Side-chain swaps in a nanobody against dihydroneopterin aldolase

The target is dihydroneopterin aldolase from Chlamydiia.

Target sequence: MLGIVGFKNYRLSCIIGVYPYERKHPQELSIDVCYEIDFALITLSDDLSKAVCYASLAEFCSQVAQEGAYQMLETLAHELVLKLADKFSLHWVKVMIRKEKAISLASCTFVELEYGNRLST

Starting nanobody, numbered sequentially along the chain: QVQLVESGGGLVQPGGSLRLSCAASRSLDDLAFMGWYRQAPGKERESVASHFSFDYISYADSVKGRFTISRDNAKNTVYLQMNSLKPEDTAVYYCTTTEFPTGRRSWGQGTQVTVSS

Backbone model:
């Protein structure tokens, strides 16, 4: 019994971008993460110690973004999916990263990237 | 490339204190952050404390309130003050950084911290 879980609109502050002012001033990003899990493995015991903690996933995203100080959102997204999959043993993970208005009439720019293989097709 | 040199590890009794140092070969202003990771035998390397540019500081929950990270810009050095040490703090402690503008990640060689009676 496979399903998708995750979180949306996790806000973090990091250095991101190429312009000189962006290299000196942190900017806020909003991140969605979703991943596939086997609900039978988790719900058999109702045991938090066997589940991937959303807070741990979110904190790790902050760590990767803040330590990386990346220039491109694409690079951050690539690093996040690989490191999340490795750290939390995820067979499939997808991230969406939103950066505040870089285009005056758009609400944000974004990158969406997934890694791995869904077992539920 | 930035070179990182750690020092200050050793053997200490539970409840004791140690201060780790990490000297960088470049100005700390050229680095996105300076941080400490640790790795116990058979475990994954984990973040302990990080001092980011703009004075933002992050700690792992397991060390919050016991460990303090600080920096000395004149010496290009970051310190980790470790108080109230526990046996579970036993690990090799690594200093790490990311350089501006390249994004290159660098690691020190590590310093052993052992907490045992």
């Amino acid at each position: 019994m496979l399903g998708i879980v995750g979180f949306k609109n996790y806000r973090l502050s990091c250095i991101i971008g190429v312009y000189p002012y962006e290299r000196k001033h942190p900017q806020e990003l909003s991140i969605d993460v979703c991943y596939e899990i086997d609900f039978a493995l988790i719900t058999l015991s109702d045991d938090l110690s066997k589940a991937v903690c959303y807070a741990s996933l979110a904190e790790f995203c902050s760590q990767v973004a803040q330590e990386g100080a990346y220039q491109m959102l694409e690079t951050l997204a690539h690093e996040l999916v690989l490191k999340l999959a490795d750290k939390f043993s995820l067979h499939w993970v997808k991230v969406m990263i939103r950066k505040e208005k870089a285009i005056s009439l758009a609400s944000c720019t974004f990158v969406e990237l997934e890694y791995g293989n869904r077992l539920s097709t | 490339q930035v070179q990182l040199v750690e020092s200050g590890g050793g053997l200490v009794q539970p409840g004791g204190s140690l201060r780790l140092s990490c000297a960088a070969s470049r100005s700390l202003d050229d680095l996105a952050f300076m941080g400490w990771y640790r790795q116990a035998p058979g475990k994954e390397r984990e973040s302990v404390a990080s001092h980011f540019s703009f004075d933002y500081i992050s700690y792992a929950d397991s060390v919050k309130g016991r460990f303090t990270i600080s920096r000395d810009n004149a010496k290009n050095t970051v310190y980790l003050q470790m108080n109230s040490l526990k046996p579970e703090d036993t690990a090799v402690y690594y200093c790490t950084t990311t350089e501006f503008p390249t994004g290159r990640r660098s690691w020190g060689q590590g310093t052993q911290v052992t907490v045992s009676s």

Every structure and every verdict on binding here comes from computed predictions, not measurements.

Q: The binder's F100, in CDR3, rests against the target's I15, R23 and A69. What does F100→I do?

A: Predicted affinity is higher, and this mutant becomes the best design so far. I100 still lies against R23 and forms a backbone hydrogen bond to it, although it gives up I15 and A69, and the binder's F54 also leaves I15. The smaller hydrophobic side chain may let the loop settle more comfortably beside R23.

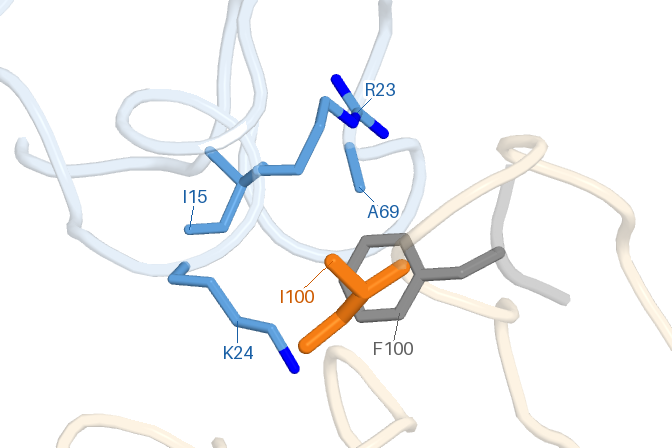
F100→I near the target's I15, R23, K24 and A69, with the old side chain gray, the new one orange and target residues blue. Here and below, any dashes link polar atoms that lie close in one sampled model; some don't hold up in repeat predictions, and the text doesn't count them.

Q: In CDR2, the binder's F54 now leans on the target's P26. What happens when F54→Y adds a hydroxyl to the ring?

A: The swap is predicted to be helpful and is carried forward. Y54 reaches both I15 and P26, nonpolar loop residues that suit an aromatic ring. The binder's D29 and P101 gain backbone hydrogen bonds to the target's K24 and Q71, while the bond from I100 to R23 disappears. No bond is evident for the hydroxyl itself, so the benefit may come from a better seating of the loops.

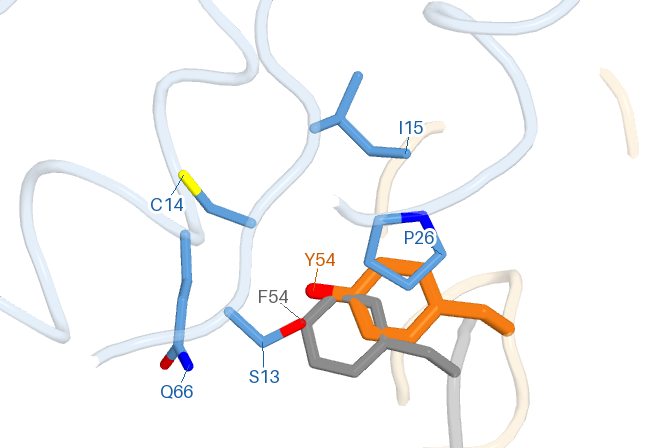
F54→Y beside the target's S13, C14, I15, P26 and Q66.

Q: The ring of the binder's F33, in CDR1, lies against E67 on a target helix. How does F33→V fare?

A: Predicted affinity is far lower, and the swap is dropped. The mutant cannot be placed reliably on the target, so there are no new contacts to read. Valine is hydrophobic too, but probably too short to cover the glutamate's carbon chain as the ring does.

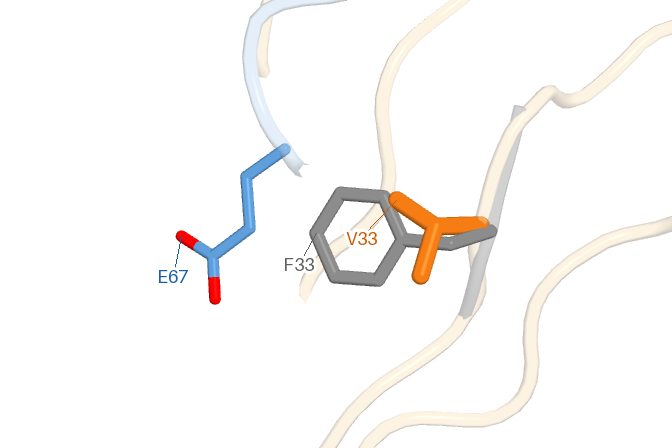
F33→V by the target's E67, with the mutant laid onto the earlier design's pose.

Q: The binder's T98, in CDR3, hydrogen-bonds to the backbone of the target's E67. What follows from T98→V?

A: This is predicted to be harmful, so threonine stays. V98 only grazes the target's E67 and G68. Valine has nearly the same shape as threonine, with a methyl in place of the hydroxyl, which points to the lost hydrogen bond as the cause.

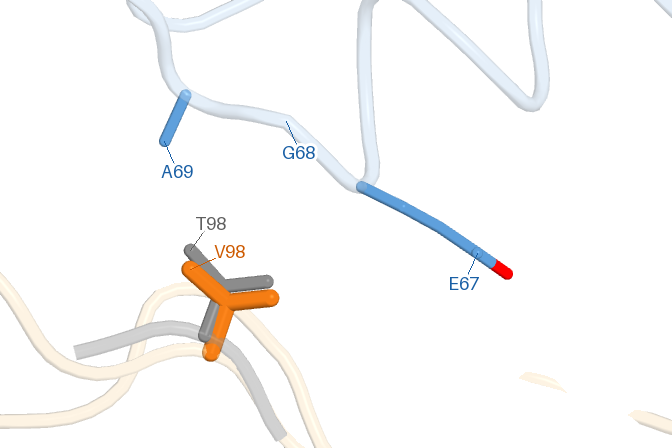
T98→V next to the target's E67, G68 and A69.

Q: The binder's S58, in CDR2, has no lasting contact with the target, and G103, in CDR3, just brushes the target's G68. What about S58→R together with G103→N?

A: With both swaps, predicted affinity is higher, and both join the best design so far. R58 forms a salt bridge with the target's E59 and a hydrogen bond to Q66, while N103 lightly skims R23 and the stretch from G68 to Q71. The binder's P101 moves its backbone bond from Q71 to R23, and T102 takes over at Q71. A long, positive side chain suits this acidic helix, but the gain cannot be assigned to either swap alone.

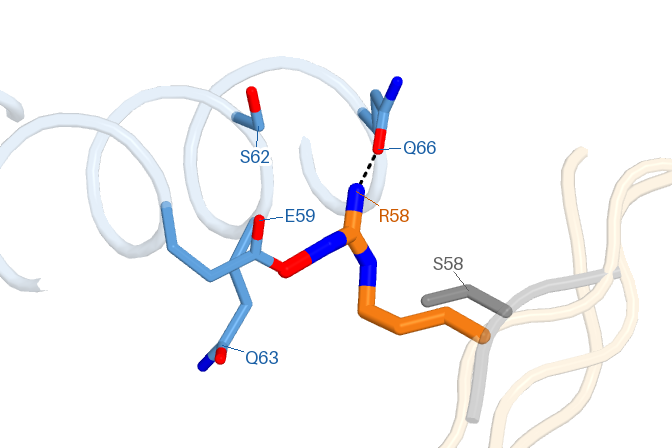
S58→R facing the target's E59, S62, Q63 and Q66.

Q: The binder's L28, in CDR1, makes no regular contact with the target. What is the effect of L28→F?

A: Predicted affinity is essentially unchanged, and the swap is not kept. F28 does not engage the target either, so its larger ring presumably has nothing to add.

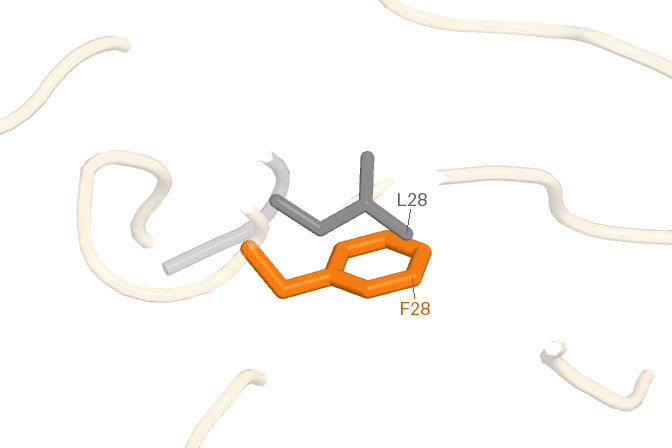
L28→F, with no target residue close enough to be drawn.

Q: Suppose the same L28→F is paired with Y56→N in CDR2, where the tyrosine only grazes the target's Q66. What then?

A: The pair is predicted to be harmless but brings no gain, and is set aside. F28 remains out of contact, and N56 touches Q66 just as faintly. The binder's S50 gains a hydrogen bond to the target's E67, while its E44 comes near the target's D86, another negative charge. The ring at position 56 appears dispensable.

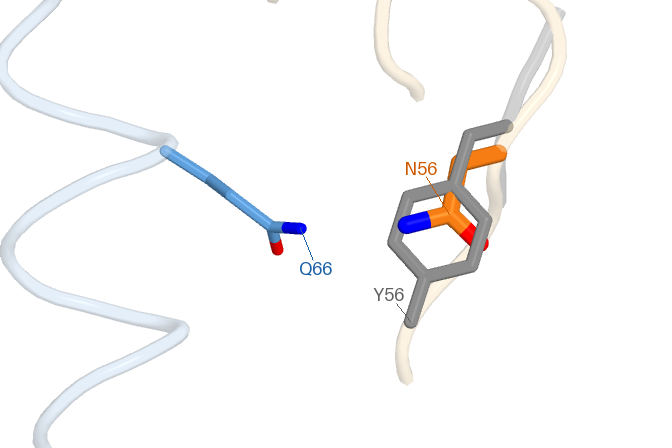
Y56→N near the target's Q66.

Q: The binder's Y54 covers the target's I15 and P26, and Y56 brushes Q66. How do Y54→E and Y56→N work out together?

A: Predicted affinity stays about level, so the best design so far stands. E54 loses hold of the target, and the binder's D29 and Y37 lose their bonds to K24 and Q63. However, the binder's N56, S47 and S50 now hydrogen-bond to the target's Q66, Q63 and E67, respectively, with binder E44 again near target D86. These polar contacts along the helix may make up for the missing ring.

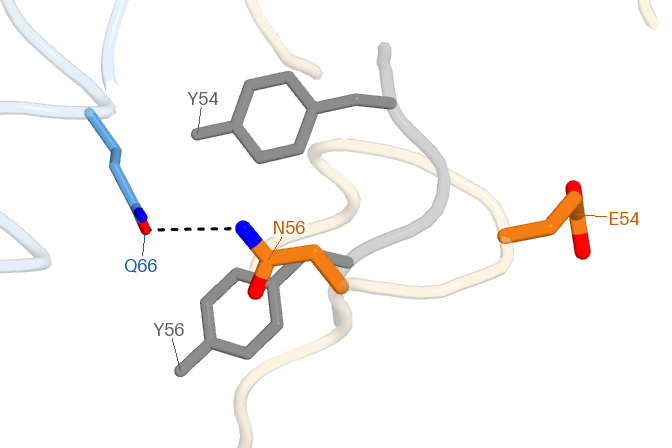
Y54→E and Y56→N with the target's Q66, the old binder laid onto the new pose.

Q: In CDR1, the binder's D29 has a backbone hydrogen bond to the target's K24, and A32 sits at the fringe of the target's A69. What do D29→N and A32→L do?

A: They are predicted to be very harmful, and neither is kept. N29 loses contact, while L32 presses on A69 and the binder's N103 bonds to that residue's backbone. The binder's I100, P101 and T102 lose their contacts with the target's R23 and Q71. Leucine may crowd CDR3 out of place, though removing a negative charge near K24 could also matter.

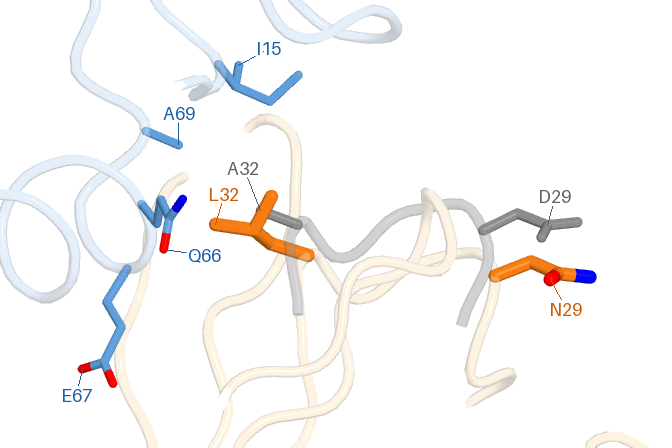
A32→L and D29→N, with the target's I15, Q66, E67 and A69.

Q: The binder's F52, in CDR2, lies across the target's Q66 and E67, and N103 skims R23 and G68 through Q71. What comes of F52→Y with N103→L?

A: Predicted affinity is much lower, and both swaps are discarded. Y52 keeps Q66 but loses E67. L103 settles against the target's A69 and Y70, yet the binder's I100 and P101 lose their contacts with R23, and D29 its bond to K24. The new hydrophobic contact seems a poor trade for these losses, although either swap could be responsible.

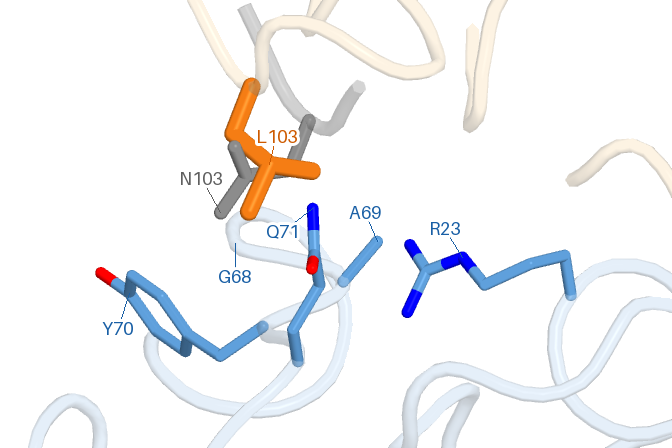
N103→L among the target's R23, G68, A69, Y70 and Q71.

Q: The binder's R58 pairs with the target's E59 and bonds to Q66, which F52 covers along with E67. What if the swaps are F52→K and R58→Q?

A: The combination is predicted to be harmful and is not adopted. K52 lies against Q66 and hydrogen-bonds to it, but leaves E67, and Q58 only grazes the helix. The binder's D61 ends up near the similarly negative E59, Y54 slips off the target's I15, and N103 settles against A69. Losing the salt bridge and the ring over E67 plausibly explains the decline, in unknown shares.

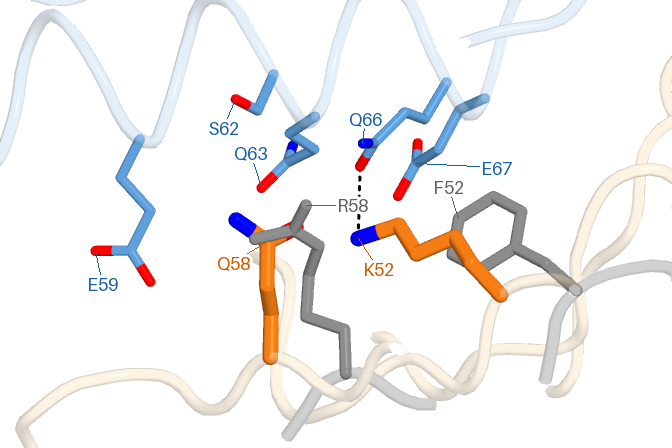
R58→Q and F52→K along the target's E59, S62, Q63, Q66 and E67.

Q: Back at the binder's F33, whose ring rests on the target's E67, what does the polar swap F33→N do?

A: Far lower predicted affinity rules this mutant out. The nanobody adopts a different pose, in which N33 makes only a glancing contact with the target's A85. Since a small polar residue and a small hydrophobic one both do badly here, the broad ring probably anchors the pose.

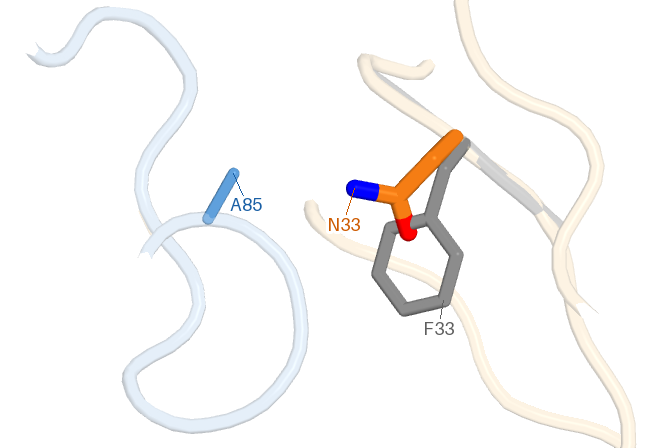
F33→N with the target's A85, the old binder laid onto the new pose.

Q: The binder's A32 is in faint contact with the target's A69. What is the result of A32→M on its own?

A: Methionine is predicted to be harmful, so alanine remains. M32 rests against A69, but the binder's I100 leaves R23, D29 loses its bond to K24, and T102 shifts its backbone bond from Q71 to R23. This echoes the mutant with L32 and suggests that bulk here disturbs the neighbouring loop contacts.

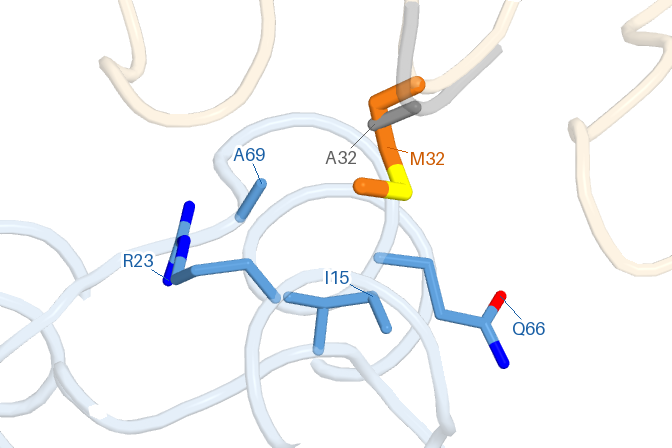
A32→M near the target's I15, R23, Q66 and A69.

Q: The binder's D30, in CDR1, brushes the target's K24, while Y54 covers I15 and P26. Where do D30→Y and Y54→F lead?

A: They lead to lower predicted affinity and are left behind. Y30 finds no lasting partner, and F54 touches P26 without I15. The binder's D29 loses its bond to K24, although T102 gains a backbone bond to the target's R23. This agrees with the earlier preference for tyrosine over phenylalanine at 54, but D30→Y may contribute too.

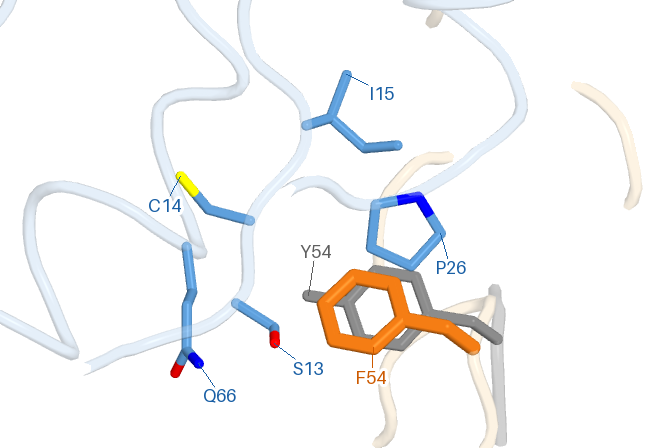
Y54→F beside the target's S13, C14, I15, P26 and Q66.

Q: With the binder's Y54 on the target's I15 and P26, and N103 lightly touching R23 and G68 through Q71, how do Y54→G and N103→M perform?

A: This mutant's predicted affinity is far lower, and it is dropped. G54 loses contact, while M103 lies against the target's A69, Y70 and Q71. The backbone bonds from the binder's D29, P101 and T102 to K24, R23 and Q71 all vanish. As with leucine, a hydrophobic residue at 103 may displace CDR3, but glycine could also loosen CDR2, and the effects cannot be separated.

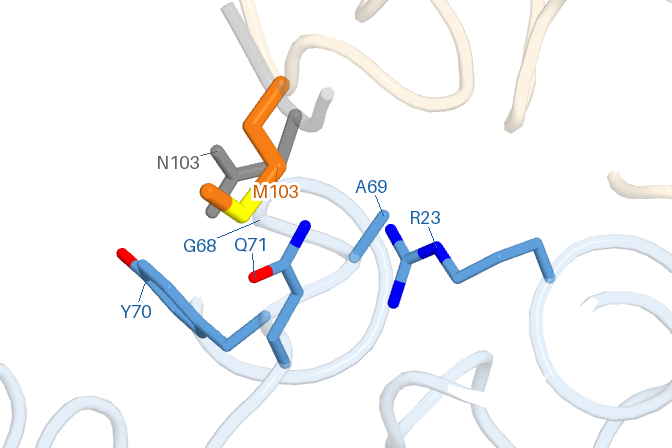
N103→M among the target's R23, G68, A69, Y70 and Q71.

Q: What if the binder's Y54, lying on the target's I15 and P26, and Y56, grazing Q66, undergo Y54→D and Y56→N?

A: These swaps are predicted to be harmless, with no improvement, and are not carried forward. D54 is out of contact, and the binder's D29 loses its bond to K24. As in the glutamate version, the binder's N56, S47 and S50 bond to the target's Q66, Q63 and E67, and binder E44 approaches target D86. Again, extra bonds to the helix seem to offset the lost ring.

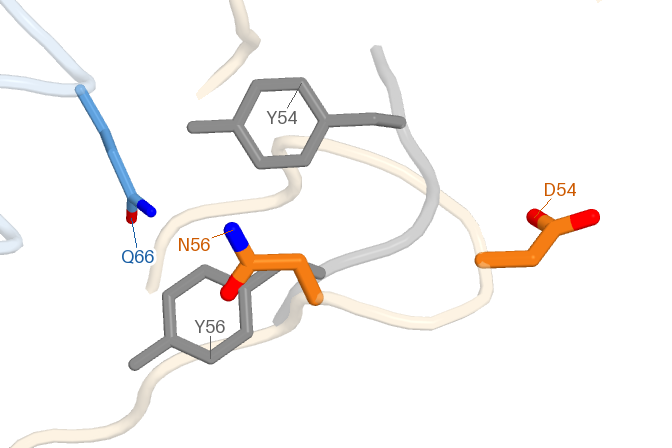
Y54→D and Y56→N with the target's Q66, the old binder laid onto the new pose.

The best design overall carries F100→I, F54→Y, S58→R and G103→N. Its predicted affinity is far higher than that of the starting nanobody, and its modelled interface is moderately confident.

Final sequence: QVQLVESGGGLVQPGGSLRLSCAASRSLDDLAFMGWYRQAPGKERESVASHFSYDYIRYADSVKGRFTISRDNAKNTVYLQMNSLKPEDTAVYYCTTTEIPTNRRSWGQGTQVTVSS

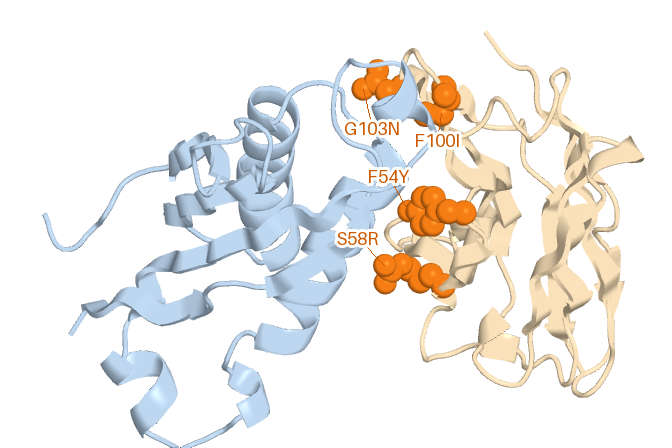
The whole final complex, with the target pale blue, the binder pale orange and the side chains that differ from the start as orange spheres.

The predictions favor a binder built around the target's E67 and the helix that carries it. The binder's F33, F52 and framework Y37 surround E67 with aromatic rings, Y37 hydrogen-bonds to it and to Q63, and R105 supplies a salt bridge. The clearest preferences are a large ring at 33 and a hydroxyl at 98 to bond with E67's backbone. Arginine at 58 suits the target's E59 and Q66, though it was never tested alone.

Beside the helix, the predictions favor isoleucine over phenylalanine at binder position 100, against the target's R23 and K24, with the backbones of D29, P101 and T102 bonding to K24, R23 and Q71. Tyrosine at 54 suits the target's I15 and P26, although an acidic residue is tolerated there alongside N56. Positions 28 and 56 accept the swaps tried.

The predictions argue against shrinking F33, removing the hydroxyl of T98 or enlarging A32. Less certainly, since these came only in pairs, they also disfavor replacing F52 or putting a large hydrophobic residue at 103. Every mutant that added nonpolar bulk against the target's A69 also lost backbone hydrogen bonds elsewhere and had lower predicted affinity.